# Editing a nanobody against MoaD

The starting design is a 119-residue nanobody directed at molybdenum cofactor biosynthesis protein MoaD from an unclassified gammaproteobacterium. Every structure and binding effect described here is computed, not measured.

Target sequence: MSTVTVWIPPALRGFVDGAHEMKVEASDVSSALAAVGRDHAGFLNRVLAPDGTLRPLVNIYVDEDNIRELQGLETPLADGRSVAIIPAIAGG

Starting nanobody: QVQLAETGGGLVQPGGARTLSCAASESISSFFVMGWYRQAPGKPRELVAEIKSSGRTNYGDSLKGRFTISRDNAANTVNLQMNNLAPEDTALYYCNAILNYRDDAGSYWGQGTQVTVSS

In silico complex, binder last:
Amino acid sequence: MSTVTVWIPPALRGFVDGAHEMKVEASDVSSALAAVGRDHAGFLNRVLAPDGTLRPLVNIYVDEDNIRELQGLETPLADGRSVAIIPAIAGG
Amino acid sequence: QVQLAETGGGLVQPGGARTLSCAASESISSFFVMGWYRQAPGKPRELVAEIKSSGRTNYGDSLKGRFTISRDNAANTVNLQMNNLAPEDTALYYCNAILNYRDDAGSYWGQGTQVTVSS
Repeated sequence: MSTVTVWIPPALRGFVDGAHEMKVEASDVSSALAAVGRDHAGFLNRVLAPDGTLRPLVNIYVDEDNIRELQGLETPLADGRSVAIIPAIAGG
Repeated sequence: QVQLAETGGGLVQPGGARTLSCAASESISSFFVMGWYRQAPGKPRELVAEIKSSGRTNYGDSLKGRFTISRDNAANTVNLQMNNLAPEDTALYYCNAILNYRDDAGSYWGQGTQVTVSS
């Protein structure tokens, strides 16, 4: 288990009571998302498809690396890593 | 306030090539990530390619190595070289930039440039 910071983009903050970030204990990306979604079920529905895969218009970065370049949702997390969730939704 | 301007779209024959360019109104050297998305009629927008400030790249699954993203920090542009184009590549192509993901106003999109592949 590692302590990581999950950065919440403005578009998703309504699902996490307005939080800009959440510190969670997680060993990989999927467990970090589950930790955020433990008390915020709507959050997971915006990030994951019903089959549990990452939605195509959602990018997740561990520090600078897109998890699609790594091990996807199973990408392991070290202590102090940042997990940024960035939906690819055009604002205008 | 970053402005992004896409150029290079147009009509191209199947098998052809085209380079899209995205010019930014500010220096891109420290941007977190810049990239290209596309949206075909009636389909959701999808990632085509992205490039980080480090130069590392990531490509959408369906592109089969036909597309190459690059950045030119001196010109403040990010370019998408598209080769062996097929009708399925017909879409509106959008430039995207993320300056700092911790900044609420740090995500920007261009207006898009149309690429149409037809004989």

Residues are numbered sequentially along each chain, without an antibody numbering scheme.

The nanobody lies across the target's strands. Phe32 in CDR1 rests against the target's Tyr61, Glu64 and Ile86. In CDR2, Glu50 hydrogen-bonds to the target's Tyr61 and Asn66, while Lys52 and Arg56 form salt bridges with an acidic patch comprising Asp65 and Glu69. CDR3 covers the target's Trp7, Ala84 and Ile86, and framework residues Tyr37 and Trp109 meet the start of its C-terminal tail.

Each candidate is made from the best design so far and compared with it.

## Candidate 1: aspartate in place of Glu50 and Asn58

Owing to these two CDR2 edits, the complex is predicted to weaken. Glu50 reached the target's Tyr61 and Asn66, and Asn58 lay against its Asn66 and Glu69. The candidate cannot be placed reliably, so its new contacts are unknown. A shorter reach at position 50 or added negative charge near the target's Glu69 could be responsible. Neither edit is kept.

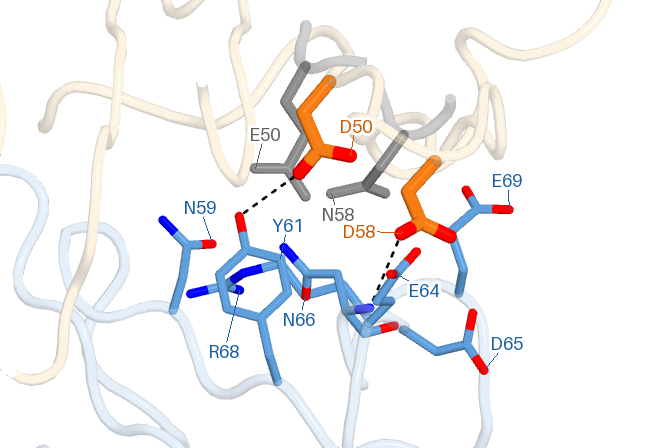
Aspartate in place of Glu50 and Asn58 near the target's Tyr61, Asn66 and Glu69, with old side chains gray, new ones orange and target residues blue. Throughout, dashed lines are the polar contacts of just the one model drawn; the discussion ignores those that don't recur across predictions.

## Candidate 2: tyrosine in place of Asn58

This variant's predicted grip on the target is tighter than before. Asparagine touched the target's Asn66 and Glu69, whereas tyrosine lies against Arg68 and Glu69 in a helix. The broad ring probably covers the aliphatic stems of those side chains better than a small polar group can. Tyr58 is carried forward.

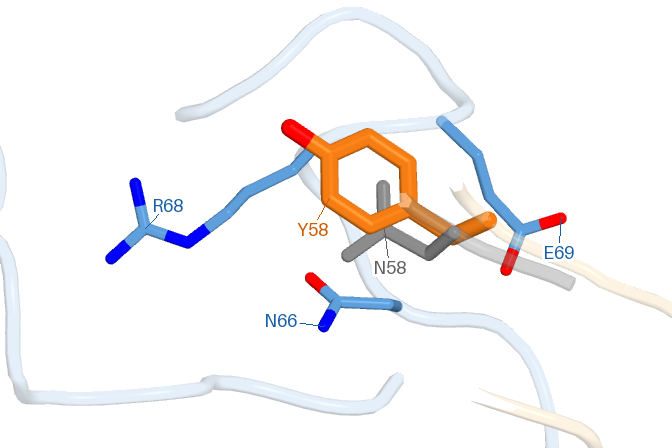
Tyrosine in place of Asn58, with the target's Asn66, Arg68 and Glu69.

## Candidate 3: serine in place of Asp104

Once serine enters this CDR3 position, the nanobody is predicted to become a weaker binder. Aspartate touched the target's Pro10 and formed a salt bridge with its Arg13, but serine meets only Pro9. The binder's Tyr101 also leaves the target's Trp7. These losses seem to outweigh new framework contacts with the target's tail, and Asp104 stays.

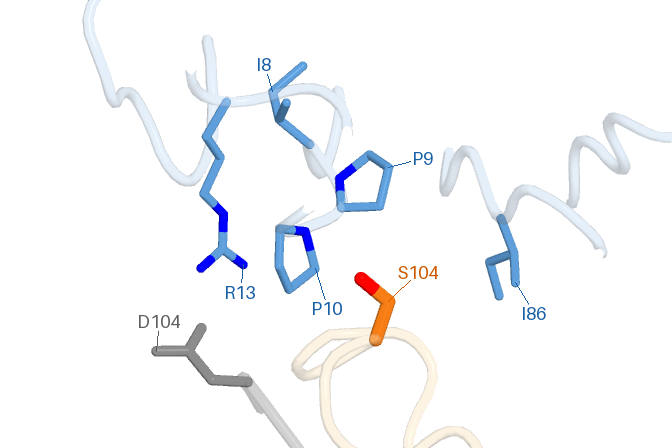
Serine in place of Asp104 near the target's Pro9, Pro10 and Arg13, with the old binder laid onto the new pose.

## Candidate 4: arginine in place of Gly106, asparagine in place of Ser107

With these two CDR3 edits, the nanobody is expected to bind the target more readily. Neither original residue had a lasting contact. Now Arg106 reaches the target's terminal Gly92, and Asn107 hydrogen-bonds to the backbone of its Pro87. The binder's Trp109 also gains a bond to the backbone of the target's Ile89.

A tail of small and nonpolar residues offers polar partners mainly through its backbone, which may be why these bonds suit it. The edits cannot be credited separately, and both are carried forward.

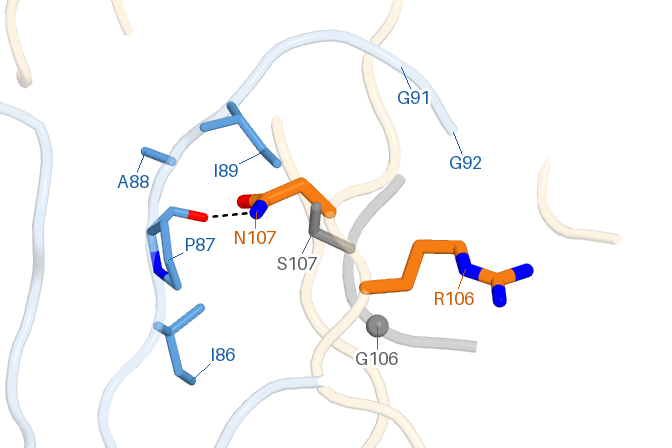
Arginine in place of Gly106 and asparagine in place of Ser107, along the target's Pro87, Ile89 and Gly92.

## Candidate 5: histidine in place of Tyr101, lysine in place of Arg102

If these CDR3 edits are engineered into the binder, the target is predicted to find it an essentially unchanged partner. Tyrosine covered the target's Trp7, Ser82 and Ala84, while the smaller histidine keeps only Ala84. Lysine rests against Trp7 as arginine did. The binder's Asp103 gains a salt bridge to the target's Arg13 and a hydrogen bond to its His20, perhaps offsetting the lost packing. Neither edit is adopted.

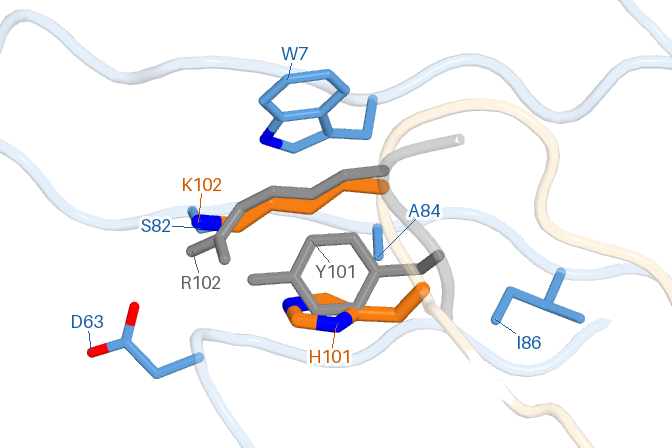
Histidine in place of Tyr101 and lysine in place of Arg102, with the target's Trp7, Ser82 and Ala84.

## Candidate 6: lysine in place of Arg56, tyrosine in place of Ala105

Predicted affinity following these edits turns out lower. In CDR2, Arg56 paired with the target's Asp65 and Glu69, but lysine holds only Asp65. In CDR3, Ala105 touched the target's Pro9, whereas tyrosine spreads over Trp7, Ala84 and Ile86, and the binder's Tyr101 loses Trp7. The new ring may compete for surface already in use, or the lost salt bridge may matter more. Both edits are dropped.

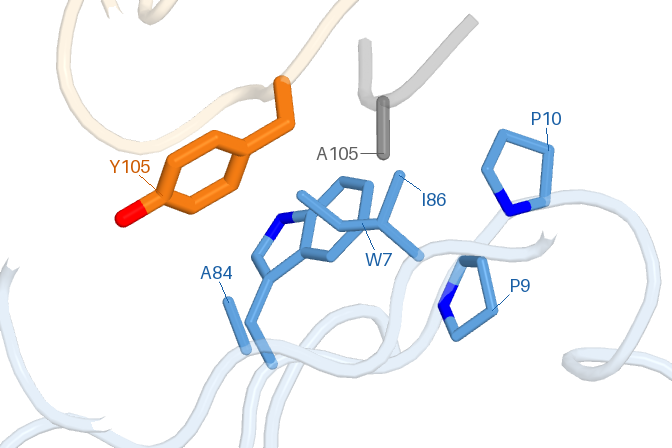
Tyrosine in place of Ala105, with the target's Trp7, Pro9, Ala84 and Ile86.

## Candidate 7: valine in place of Ile98, glutamate in place of Asp103

Owing to this CDR3 pair, the modelled complex strengthens. Valine keeps the hydrophobic contact that isoleucine made with the target's Ile86. Asp103 only grazed the target's Arg13, and glutamate finds no regular partner. The contacts do not explain the gain or show which edit supplies it. Both are carried forward.

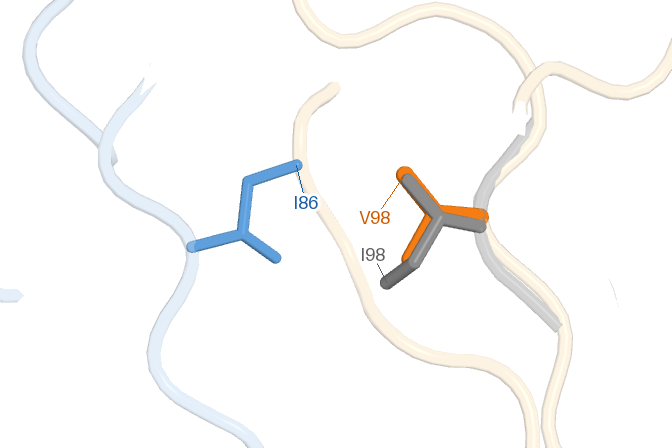
Valine in place of Ile98, beside the target's Ile86.

## Candidate 8: methionine in place of Phe32, serine in place of Asp104

This variant's computed grip is far looser than before. In CDR1, phenylalanine spanned the target's Tyr61, Glu64 and Ile86, and methionine gives up Ile86. Hydrogen bonds from the binder's Ser54 to the target's Glu64, and from the binder's Arg102 to the target's Ser82, also disappear. At position 104, neither aspartate nor serine holds a persistent contact in this background. Suspicion falls on the methionine, though this pair alone cannot settle it. Neither edit is kept.

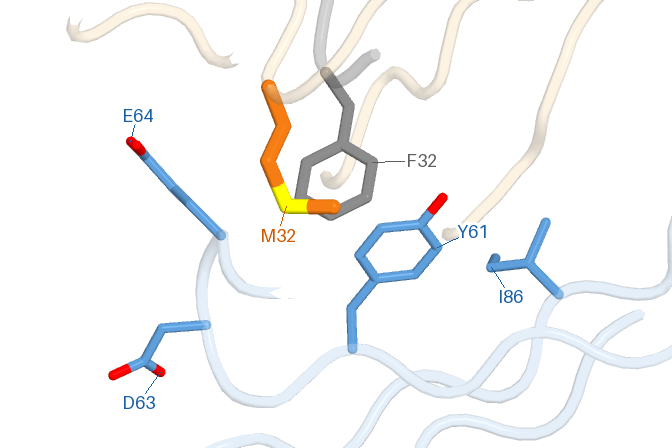
Methionine in place of Phe32, with the target's Tyr61, Glu64 and Ile86.

## Candidate 9: methionine in place of Phe32

Once methionine is introduced alone, the nanobody is predicted to become a much weaker binder. Here it retains only the target's Glu64, losing Tyr61 and Ile86. The binder's Val33 picks up Tyr61, but its Arg102 again loses the target's Ser82. This edit is therefore enough to cause a large drop, probably because a flexible chain cannot fill the space as a flat ring does. Phe32 stays.

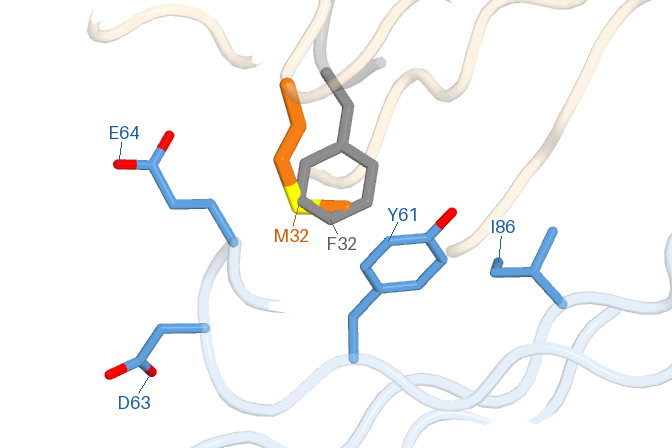
Methionine in place of Phe32 as a single edit, near the target's Tyr61, Asp63, Glu64 and Ile86.

## Candidate 10: tyrosine in place of Phe32, asparagine in place of Tyr101

Carrying these edits, the nanobody is expected to bind far less readily. Tyr32 keeps the target's Tyr61 and Ile86, and trades packing against Glu64 for a hydrogen bond to the backbone of Asp63. Asn101 abandons the target's Trp7 and Ala84, which tyrosine covered. Uncovering that hydrophobic patch is a plausible cause, but the added hydroxyl at position 32 may also contribute. Both edits are dropped.

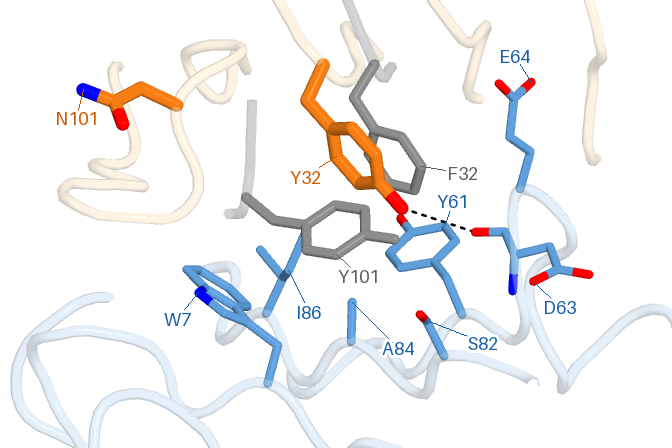
Tyrosine in place of Phe32 and asparagine in place of Tyr101, with the target's Trp7, Tyr61, Asp63, Ala84 and Ile86.

## Candidate 11: tyrosine in place of Glu50, threonine in place of Ser53

If these CDR2 edits are built in, the target is predicted to find the nanobody a far looser partner. Tyr50 hydrogen-bonds to the target's Asn66 and Glu69 and removes the like-charge pairing with Glu69, but loses glutamate's hold on the target's Tyr61. Ser53 only brushed the target's Glu64, and threonine makes no lasting contact.

The binder also shifts, with its Phe32 leaving the target's Ile86 and its Tyr101 leaving the target's Trp7. The bulky ring may be pushing it out of register. Neither edit is kept.

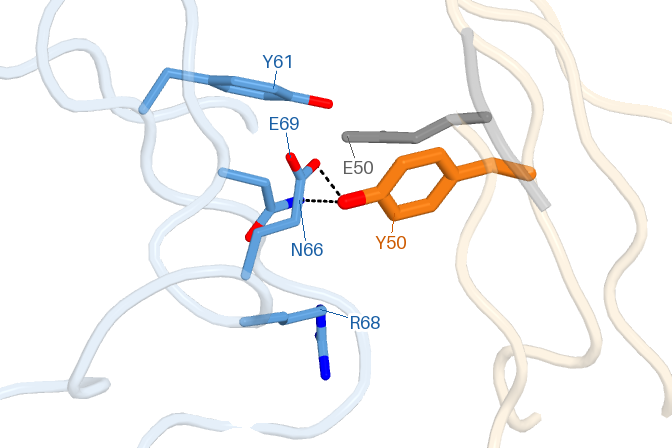
Tyrosine in place of Glu50, with the target's Tyr61, Asn66 and Glu69.

## Candidate 12: lysine in place of Ser30, asparagine in place of Tyr58

Computed affinity following these edits turns out much lower. Position 30 in CDR1 has no stable contact with either side chain. Asn58 touches the target's Asn66 and gives up the Arg68 and Glu69 surface that tyrosine covered. This agrees with the earlier gain from Tyr58, although the lysine may share in the loss. Both edits are dropped.

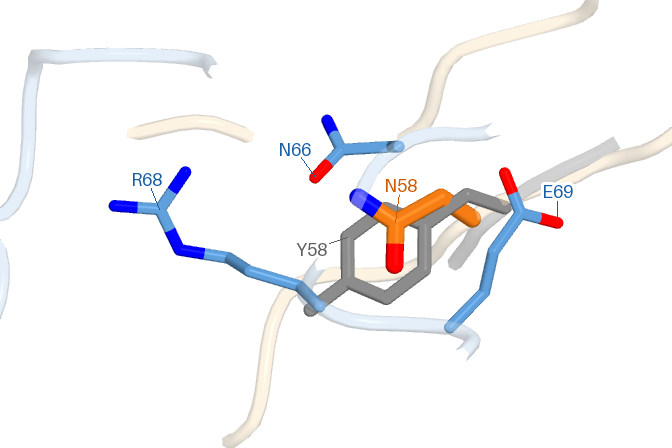
Asparagine in place of Tyr58, with the target's Asn66, Arg68 and Glu69.

## Candidate 13: asparagine in place of Lys52

Owing to this CDR2 edit, the complex is predicted to strengthen. Lysine's salt bridge with the target's Glu69 gives way to a hydrogen bond from asparagine to the backbone of the target's Glu64. The binder's Glu50 is also no longer close to the like charge of Glu69. A short side chain holding the loop backbone may be worth more here than a long, flexible one in a salt bridge. Asn52 is carried forward.

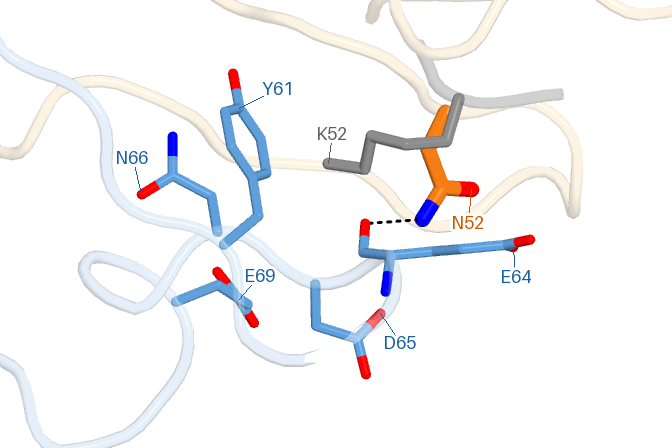
Asparagine in place of Lys52, with the target's Glu64 and Glu69.

## Candidate 14: tyrosine in place of Asn107

This variant's modelled grip is looser than before. The new CDR3 ring lies along the target's Ile86, Pro87 and Ala88, but asparagine's hydrogen bond to the Pro87 backbone is gone. A well-placed polar bond appears to matter more here than wider coverage. Asn107 stays.

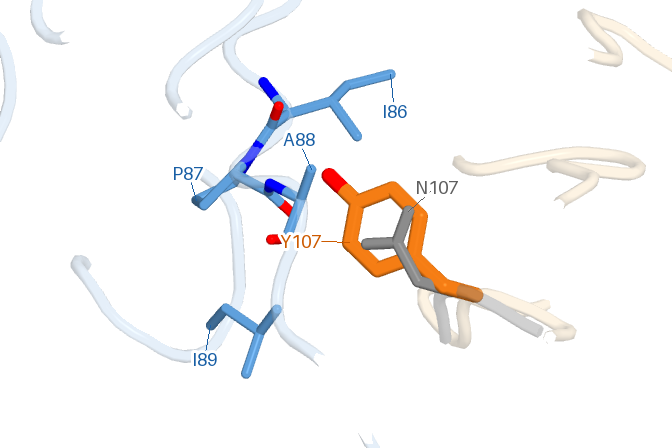
Tyrosine in place of Asn107, with the target's Ile86, Pro87 and Ala88.

## Candidate 15: leucine in place of Val33

Once leucine occupies this CDR1 position, the nanobody is predicted to become a weaker binder. Valine only skimmed the target's Tyr61, and leucine sits against it. However, the binder's Glu50 loses its packing against the target's Asn66, and CDR3 contacts with the target's Ile86 and Trp7 are lost or rearranged. The extra bulk may disturb its neighbours, and Val33 stays.

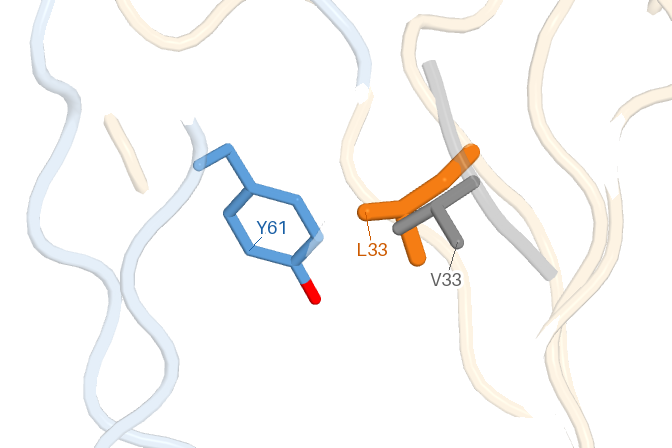
Leucine in place of Val33, beside the target's Tyr61.

## Candidate 16: asparagine in place of Ser53

With this CDR2 edit, the nanobody is expected to bind about as before. Serine made only glancing contact with the target's Glu64, and asparagine makes no sustained contact, so little seems to be at stake. The edit is not adopted.

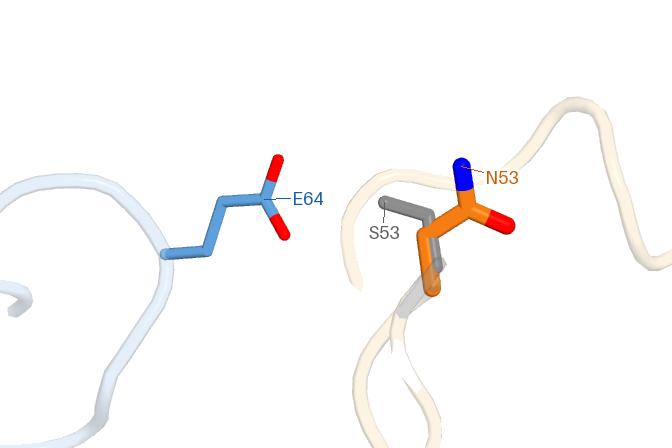
Asparagine in place of Ser53, near the target's Glu64.

## The final design

The best design overall is candidate 13, which carries Asn52, Tyr58, Val98, Glu103, Arg106 and Asn107. It is predicted to bind far better than the starting nanobody, and its interface is modelled with confidence.

Final nanobody: QVQLAETGGGLVQPGGARTLSCAASESISSFFVMGWYRQAPGKPRELVAEINSSGRTYYGDSLKGRFTISRDNAANTVNLQMNNLAPEDTALYYCNAVLNYREDARNYWGQGTQVTVSS

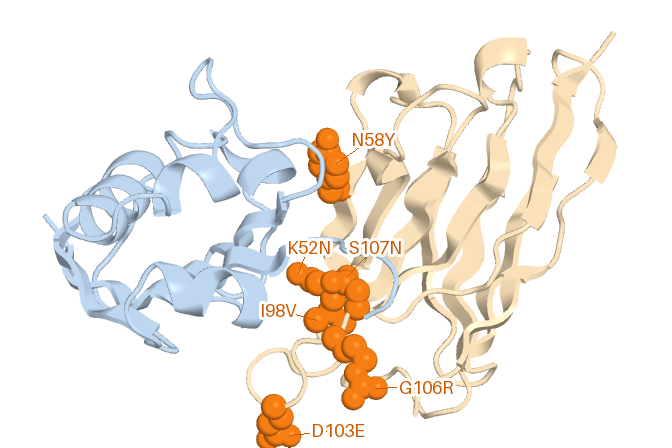
The final complex, with the target pale blue, the binder pale orange and side chains that differ from the start shown as orange spheres.

## What this target wants from a binder

Over the target's strands, the predictions favor aromatic and hydrophobic cover. The binder's Phe32 spans the target's Tyr61 and Ile86, Val98 also meets Ile86, and Tyr101 covers the Trp7 and Ala84 patch. Histidine at position 101 is tolerated, at least alongside Lys102. At the target's helix, the preference is for tyrosine at binder position 58, lying against Arg68 and Glu69.

Around the target's acidic loop, the predictions favor precisely placed polar groups: the binder's Glu50 for Tyr61 and Asn66, Asn52 for the Glu64 backbone, and Arg56 for Asp65. Toward the tail, they favor backbone hydrogen bonds from the binder's Asn107 and Trp109, with Arg106 reaching the target's last residue.

The single edits to avoid are methionine at binder position 32, leucine at 33, serine at 104 and tyrosine at 107. Replacing Glu50 or putting asparagine at 101 also looks risky, though these were tried only alongside other edits. Extra contact does not reliably improve predicted binding to this target, especially when it costs a backbone hydrogen bond or unsettles a neighbour.